# Mutating a minibinder against a hemerythrin-like domain

The target was a hemerythrin-like domain-containing protein from unclassified Acidobacteriota.

Target sequence: MQAIVVERVMHDHVEMHARLSDWEAALGLLASPAFAESQRGLQQLWKLVPFFEKEVARHFREEENDLFPLIEAEHAASHPALTRFAGEHAEFNRQWQAYKRELLYCDAVGETHRVLELGRAIVQLLRQHMSREEAELLPLVVKS

Starting minibinder sequence: MSLKERIREAIENQDMEELLEILEEAAKQGEKKLQWLANLAYNAFWYQKEMGYEAAKEFVEEVLEFIENLLEEL

Folding the sequences together gives this model.
Amino acid sequence: MQAIVVERVMHDHVEMHARLSDWEAALGLLASPAFAESQRGLQQLWKLVPFFEKEVARHFREEENDLFPLIEAEHAASHPALTRFAGEHAEFNRQWQAYKRELLYCDAVGETHRVLELGRAIVQLLRQHMSREEAELLPLVVKS
Amino acid sequence: MSLKERIREAIENQDMEELLEILEEAAKQGEKKLQWLANLAYNAFWYQKEMGYEAAKEFVEEVLEFIENLLEEL
Repeated sequence: MQAIVVERVMHDHVEMHARLSDWEAALGLLASPAFAESQRGLQQLWKLVPFFEKEVARHFREEENDLFPLIEAEHAASHPALTRFAGEHAEFNRQWQAYKRELLYCDAVGETHRVLELGRAIVQLLRQHMSREEAELLPLVVKS
Repeated sequence: MSLKERIREAIENQDMEELLEILEEAAKQGEKKLQWLANLAYNAFWYQKEMGYEAAKEFVEEVLEFIENLLEEL
């Protein structure tokens, strides 16, 4: 039962890493001075929106509802760390909404700098977040 | 029918194929603002298709209101 939760979280992280690579590539296309590449990048960025809006939100809810309580039940001293990880979920949501607003008004050949800036920041935020969860939280479940 | 009127009709009918045709025609005519608005409408309906109506409703309504406000200025 506990191994199933860890396995599901890791499976989600693998998928999220793949989608982050797609996102970074699409941001690279958007940054191109060539119209055809920039337009393709914009379309790819929009194709990624449902994943980060829906599947990442589901993943964070599963962590907060399933993973974090399992860790806290066995490791009560982990409560401050779990609070910080939940805070990182909230920070992603804030940055995601800001990014989505900028993407809404983005023109492929116009002003793209806000989308590029916010998108690249979120990619790094999520990569670092998953790395910290894998290093600091998941071993606590496996060792129990 | 003008590109502006075509955009409004395509939005009313949720006609994604027509929005792509409008986008291409606006590009040929150098109508960059209309090209942009047709693209936004297409993306909003694509998002609605992928996320489902209820999940996308608030976002789609916001985008479509933004488009109409800009169309009025043109």

All structures and binding effects described here were predicted by computation rather than measured.

## Design 1: N39W

N39, on the binder's third helix, only grazed target Q39 and L42. With tryptophan there, predicted affinity was lower, and the complex could not be modelled reliably. The large ring may have lacked room at this spot. The starting design remained the baseline.

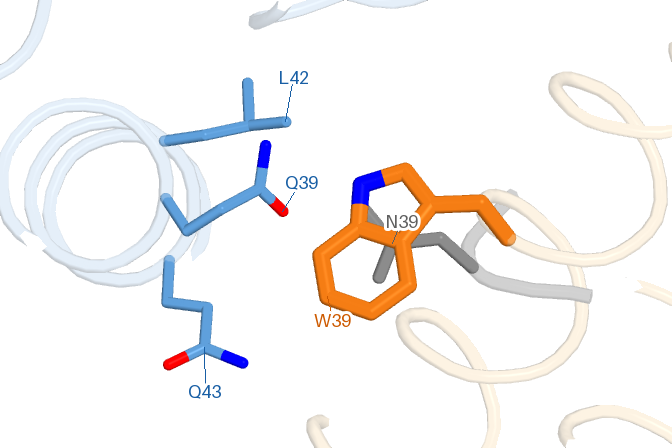
N39W near target Q39, L42 and Q43, with the old side chain gray, the new one orange and target residues blue. These views use one predicted model apiece and draw its polar contacts as dashes; the text counts only contacts that most of the models share.

## Design 2: L20K + N43M + F59M

Binder L20, on helix 2, had no stable target contact. N43 on helix 3 rested against target W46, and F59 on helix 4 against target W46 and K100.

Predicted binding was stronger, and this design became the baseline. K20 stayed out of contact, M43 touched target Q43 and W46, and M59 touched target W46 and L104. Binder Y47 and V63 also reached that tryptophan. Flexible, nonpolar methionines plausibly fitted well around its ring, although no single mutation could be credited.

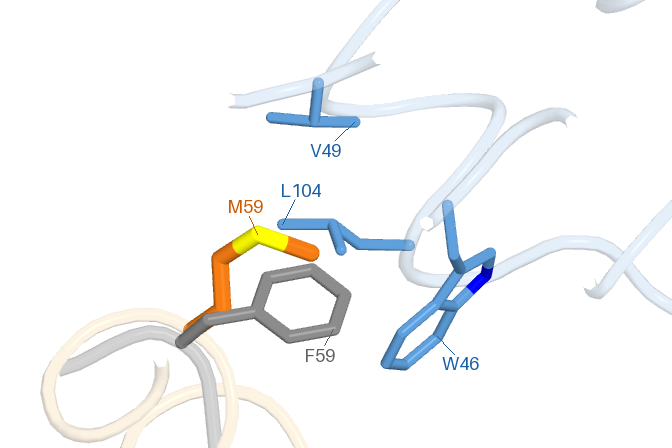
F59M with target W46, V49 and L104.

## Design 3: W36L

Binder W36, on helix 3, lay against the target's C106–A108 loop and hydrogen-bonded to the backbone of C106. The leucine variant was a poorer predicted binder and was dropped. L36 touched target F35 and V109 instead. Leucine has neither a broad ring nor a side-chain hydrogen-bond donor, which probably cost it the hold on the loop.

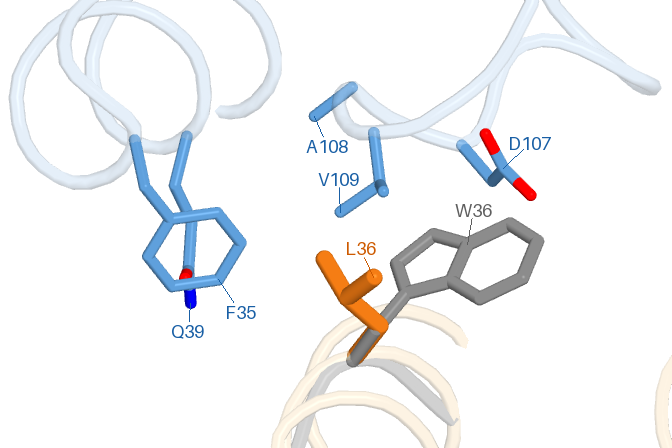
W36L among target F35, Q39, D107, A108 and V109.

## Design 4: K32T

Binder K32, early in helix 3, made no lasting contact with the target. Predicted affinity was much lower with threonine, so the lysine stayed. No dependable binding mode emerged, and the contacts offered no explanation. One possibility was that β-branched threonine suited the helix less well.

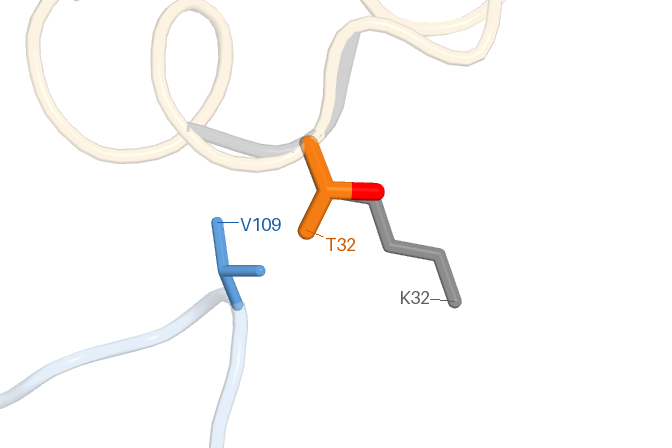
K32T near target V109.

## Design 5: L23I + W46G + E62K

Neither binder L23 on helix 2 nor binder W46 on helix 3 consistently touched the target in this baseline. E62, on helix 4, hydrogen-bonded to target Y105.

The predicted effect was strongly negative, and the set was discarded. With the binder's placement uncertain, the cause could only be guessed: glycine tends to destabilize helices, and K62 would have put a positive charge near target R101.

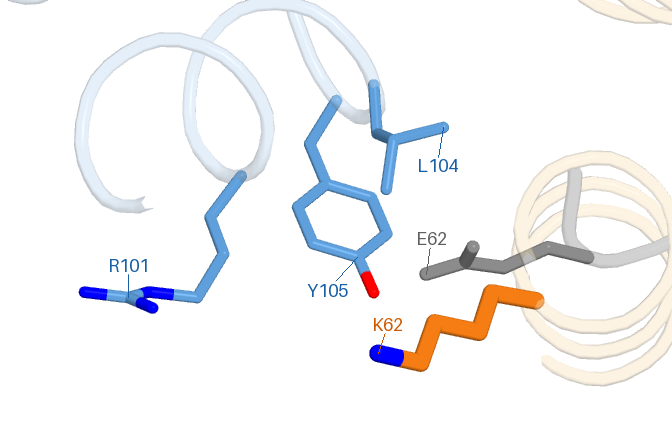
E62K with target R101, L104 and Y105.

## Design 6: F66D

Binder F66, on helix 4, sat against target Y105. Aspartate was predicted to be very harmful and was not kept. The model settled on no clear complex. Exchanging a nonpolar ring for a short, charged group probably removed valuable packing against the tyrosine.

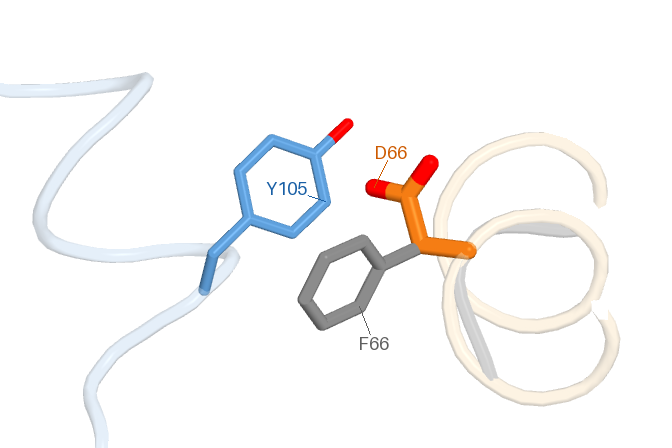
F66D beside target Y105.

## Design 7: K33Q + M43K + Y47K

All three positions lay on the binder's helix 3. K33 had no regular partner, M43 touched target Q43 and W46, and Y47 touched target W46 and P50.

Predicted binding was far weaker, leaving the baseline unchanged. No trustworthy arrangement was found. The two new lysines may have been poor replacements on a largely nonpolar patch, especially with target K47 nearby.

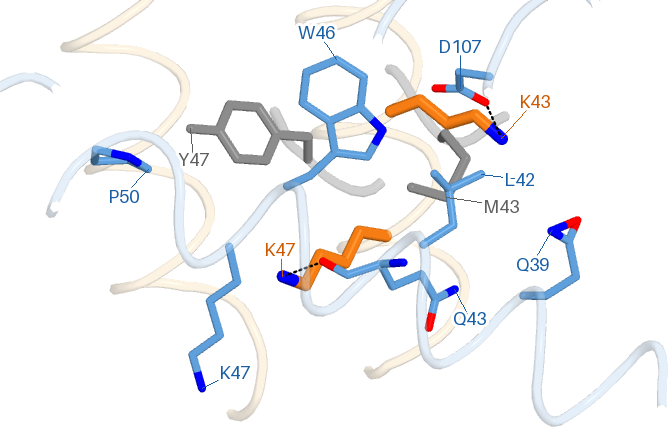
M43K and Y47K with target residues including Q43, W46, K47 and P50.

## Design 8: L40K

Binder L40, on helix 3, leaned on target W46. The lysine variant was a much better predicted binder and became the baseline.

K40 hydrogen-bonded to the backbone of target L103 and L104, while binder W36 gained contact with target L30, and binder N39 with target L42. Backbone carbonyls at the end of a helix often lack partners, so the lysine's amino group probably capped the target helix in this pose.

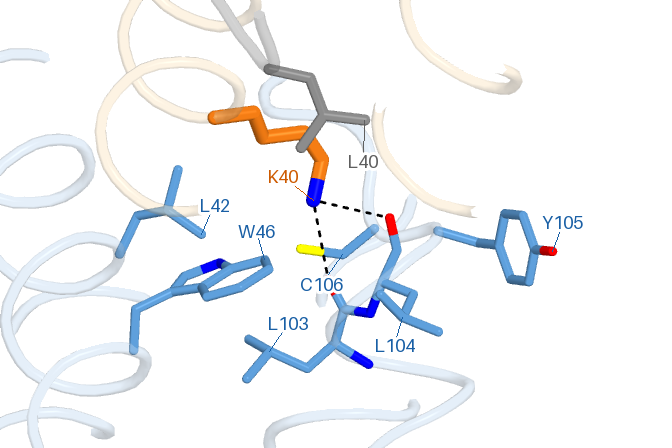
L40K with target L42, W46 and L103 through C106.

## Design 9: E50Q + M51I + E62R

Binder E50 and M51, late in helix 3, both touched target P50, and M51 also reached target K54. Binder E62 formed a salt bridge with target R101 and a hydrogen bond with target Y105.

Predicted affinity was far lower, and the mutations were rejected. Q50 lost contact, while I51 and R62 only brushed target P50 and Y105, respectively. A salt bridge from binder K33 to target D107 also disappeared. Removing two acids and adding an arginine likely suited this basic stretch of the target poorly.

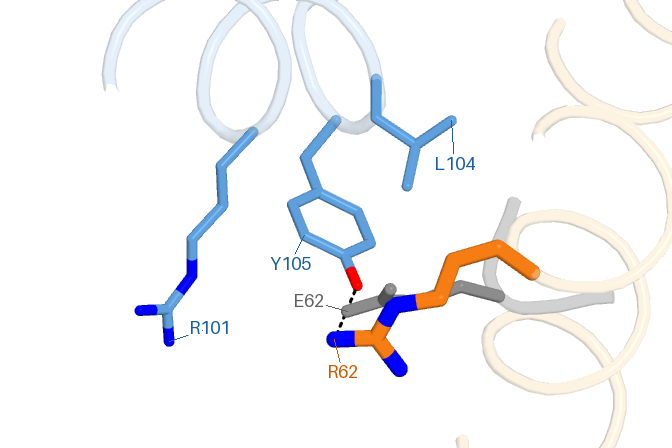
E62R with target R101, L104 and Y105.

## Design 10: E31N + M43L + M59Y

Binder E31 lay in a loop without a steady target partner. M43 touched target Q43, W46 and K47, and M59 touched target W46 and L104.

The combination was predicted to be harmless but no real improvement, so the baseline stood. N31 remained out of contact, and L43 met target L42, Q43 and W46. Y59 kept the methionine's partners and hydrogen-bonded to the backbone of target K100 and L104. Losses at binder Q35, W36 and N39 may have offset those gains.

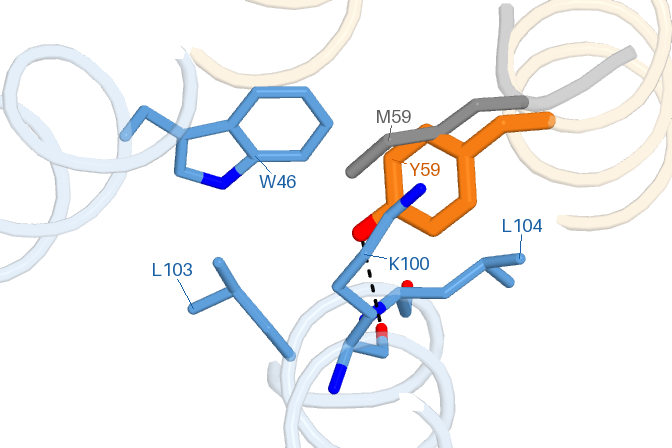
M59Y with target W46, K100, L103 and L104.

## Design 11: Q35D + M43T + A44I

On the binder's helix 3, Q35 touched target F35 and Q39, M43 spanned target Q43, W46 and K47, and A44 sat against target W46.

This design was a much poorer predicted binder and was set aside. Its bound position was unresolved. Threonine may have been too short at 43, or isoleucine too bulky at 44, and all three replacements favored helices less than the originals.

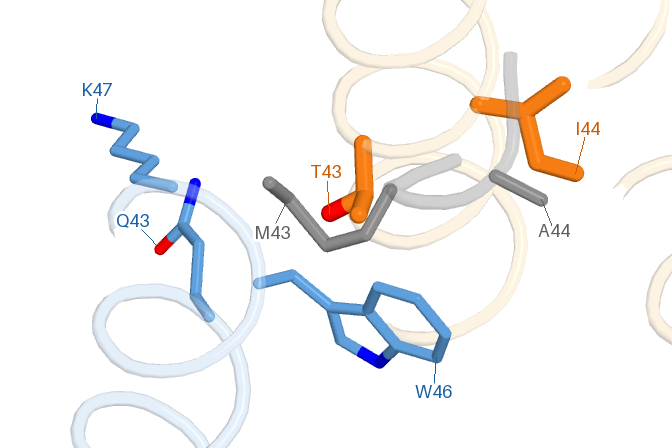
M43T and A44I with target Q43, W46 and K47.

## Design 12: K32I + W46G + Y47L

In this baseline, binder K32 touched target F35, and binder W46 covered target K47 and P50. Binder Y47 contacted target W46, V49 and P50 and hydrogen-bonded to target E53.

The predicted effect was large and negative, and nothing was carried forward. I32 only skimmed target V109, G46 had no stable contact, and L47 kept just target W46 and P50. Losing two aromatic rings and a hydroxyl probably left this end of the interface thinly covered.

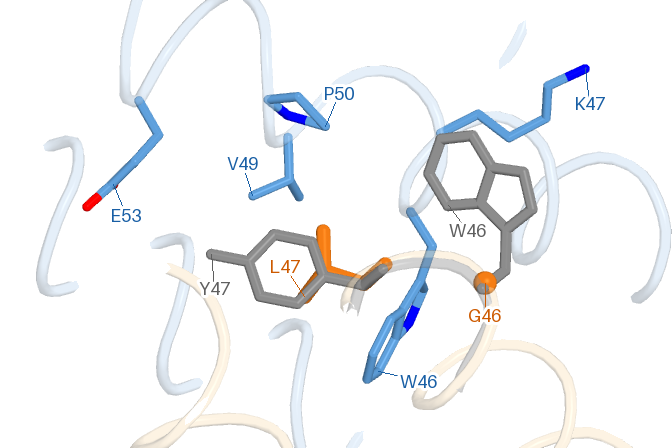
Y47L and W46G with target W46, K47, V49, P50 and E53.

## Design 13: R8K + K40L + L70E

Binder R8 on helix 1 and L70 on helix 4 had no persistent target contacts. K40 hydrogen-bonded to the backbone of target L103 and L104.

Predicted affinity was higher, and this design became the baseline. The binder shifted: L40 nestled against target W46 and Y105, and binder W36 now lay on Y105 and hydrogen-bonded to its backbone. K8 and E70 stayed out of contact.

With leucine restored, only R8K + L70E separated this sequence from design 2. That pair therefore appeared to help, for reasons its contacts did not reveal, and the best residue at 40 may have depended on the pose.

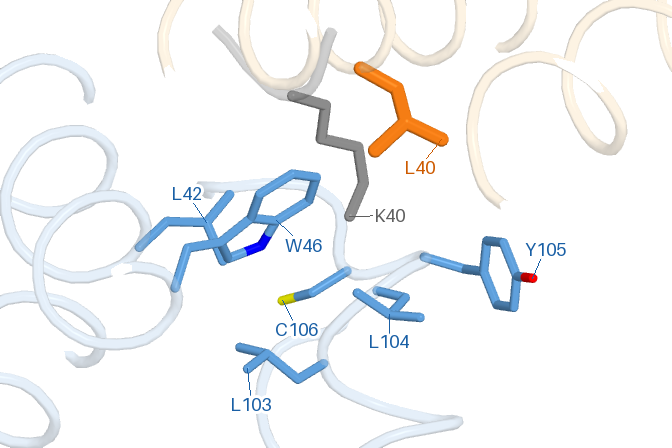
K40L with target L42, W46 and L103 through C106.

## Design 14: F66M

Binder F66 still rested on target Y105. With methionine, predicted binding was much weaker, so phenylalanine was retained. M66 touched the same tyrosine, but the binder moved and its W36 lost both packing and the hydrogen bond with Y105. Nonpolar character alone seemed insufficient, and the flat, rigid ring may have helped set the orientation.

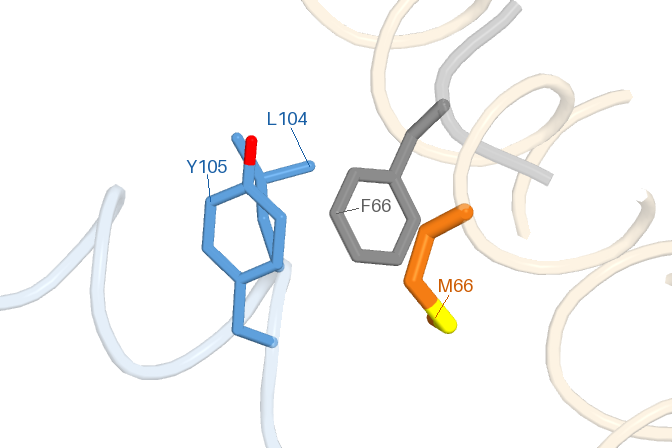
F66M beside target L104 and Y105.

## Design 15: N39A + M59Y + F66L

Binder N39 hydrogen-bonded to target Q39, M59 touched target W46, V49 and L104, and F66 contacted target Y105.

The trio was predicted to be very harmful and was dropped. It yielded no credible complex. Y59 had been tolerated in design 10, which cast more suspicion on the lost hydrogen bond at 39 and the lost ring at 66, though the background differed.

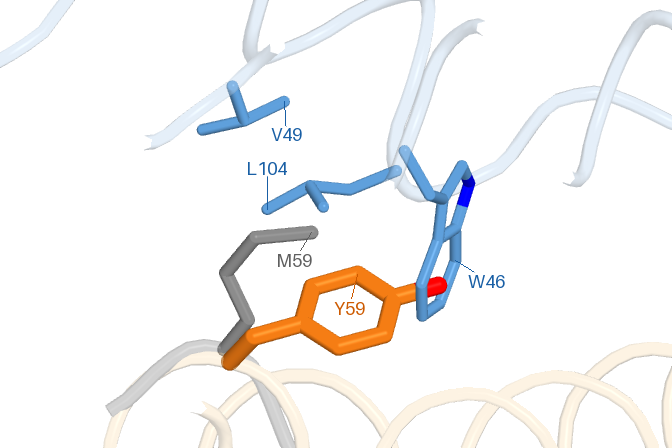
M59Y with target W46, V49 and L104.

## Design 16: N39W + L40A + E50Q

Binder N39 bonded to target Q39, L40 lay against target W46 and Y105, and E50 formed a salt bridge with target K47.

Predicted affinity was much lower, and the baseline held. The binder could not be placed with confidence. N39W had already been unfavorable alone, while alanine probably left a gap and glutamine lacked the charge for a salt bridge.

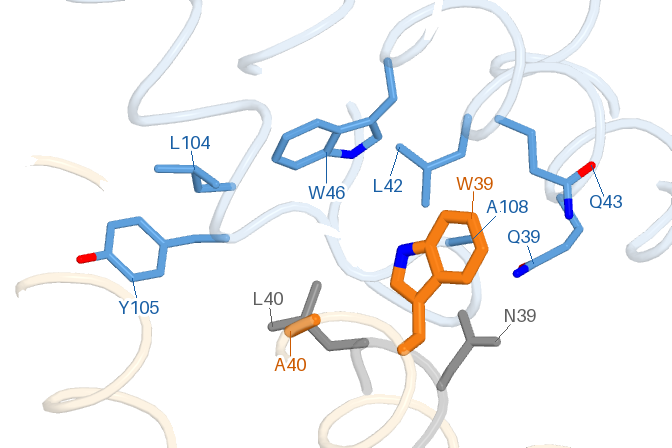
N39W and L40A with target residues including Q39, L42, W46 and Y105.

## Design 17: N39Y + W46Q + F66W

Binder N39 was paired with target Q39, binder W46 touched target Q43 and K47, and F66 met target Y105.

The result was a far poorer predicted binder, which was discarded. Its docking remained uncertain. Larger rings at 39 and 66 may have crowded the interface, while glutamine at 46 offered less packing surface.

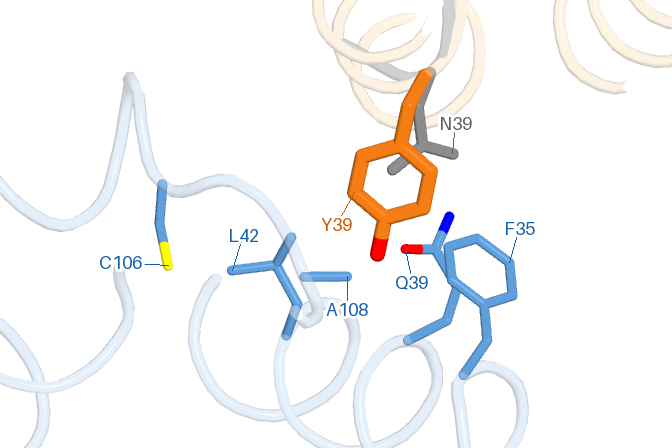
N39Y with target F35, Q39, L42, C106 and A108.

## Design 18: N39R + Y42R + E62Y

Binder N39 and E62 hydrogen-bonded to target Q39 and Y105, respectively. Y42, on the binder's helix 3, lightly touched target Q39 and Q43.

The predicted effect was sharply negative, and none was retained. No convincing complex formed in the model. Disrupting both hydrogen bonds, or making the binder more positive, could have been responsible.

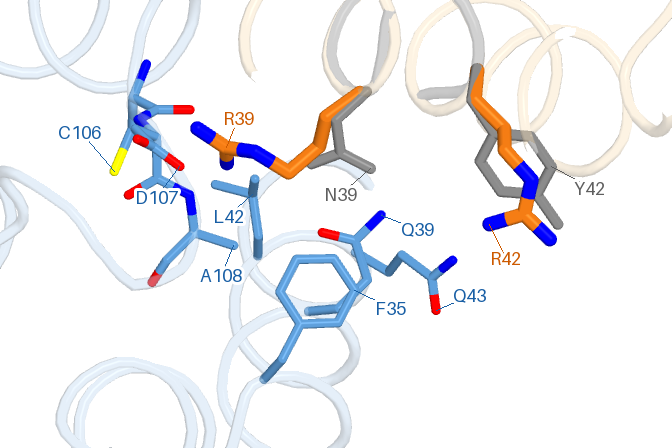
N39R and Y42R with target residues including Q39, L42, Q43 and D107.

## Design 19: L40I + E50M + F66Y

Binder L40 contacted target W46 and Y105, E50 paired with the charge of target K47, and F66 lay on target Y105.

Predicted binding was far weaker, and the set was rejected. I40 made only glancing contact with target L42, W46 and C106, and M50 lost contact. Y66 still touched target Y105, but binder E62 no longer hydrogen-bonded to it. Looser packing and the lost polar interactions probably added up.

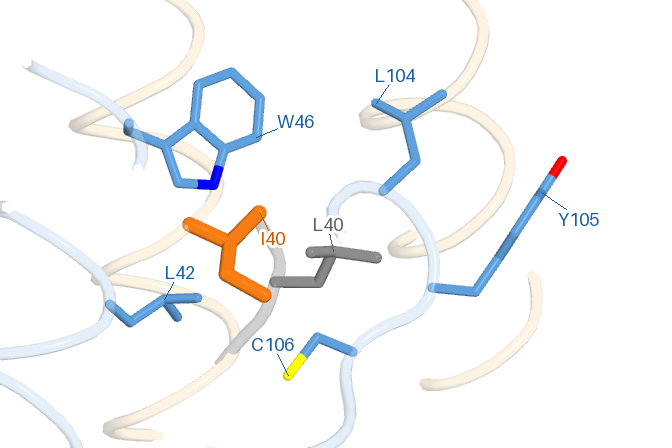
L40I with target L42, W46, L104, Y105 and C106.

## The final design and the target's preferences

Design 13 was the best overall. It carried R8K + L20K + N43M + F59M + L70E, had a confidently modelled interface, and was a much better predicted binder than the start.

Final sequence: MSLKERIKEAIENQDMEELKEILEEAAKQGEKKLQWLANLAYMAFWYQKEMGYEAAKEMVEEVLEFIENELEEL

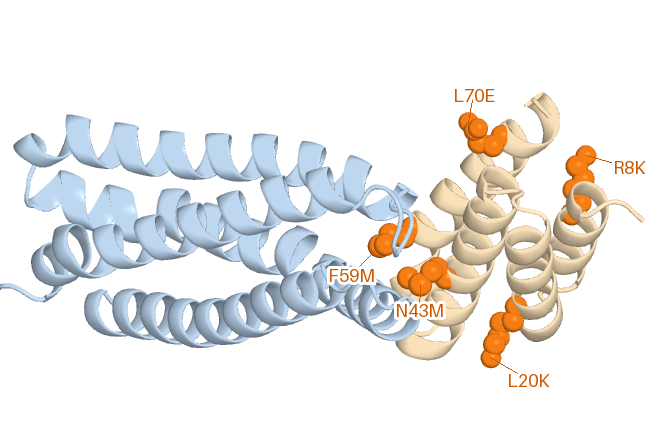
The final complex, with the target pale blue, the binder pale orange and side chains that differ from the start as orange spheres.

The predictions favored helices 3 and 4 of the binder enclosing target W46, L104 and Y105. Single mutations gave the clearest support to tryptophan at binder position 36 and phenylalanine at 66, both finally against target Y105. Position 40 accepted leucine for packing or lysine for backbone hydrogen bonds, depending on context. Around target W46, the better designs had methionine at 43 and 59, with Y47 and V63 alongside; leucine at 43 with tyrosine at 59 was tolerated once.

At the edges, the predictions favored binder N39 facing target Q39, E50 facing target K47, E62 facing target Y105, and binder W46 against target Q43 and K47, although this evidence came mostly from combined mutations. They argued against threonine at 32, bulky residues at 39, glycine at 46, lysines at 43 and 47, loss of the acids at 50 and 62, and replacement of W36 or F66.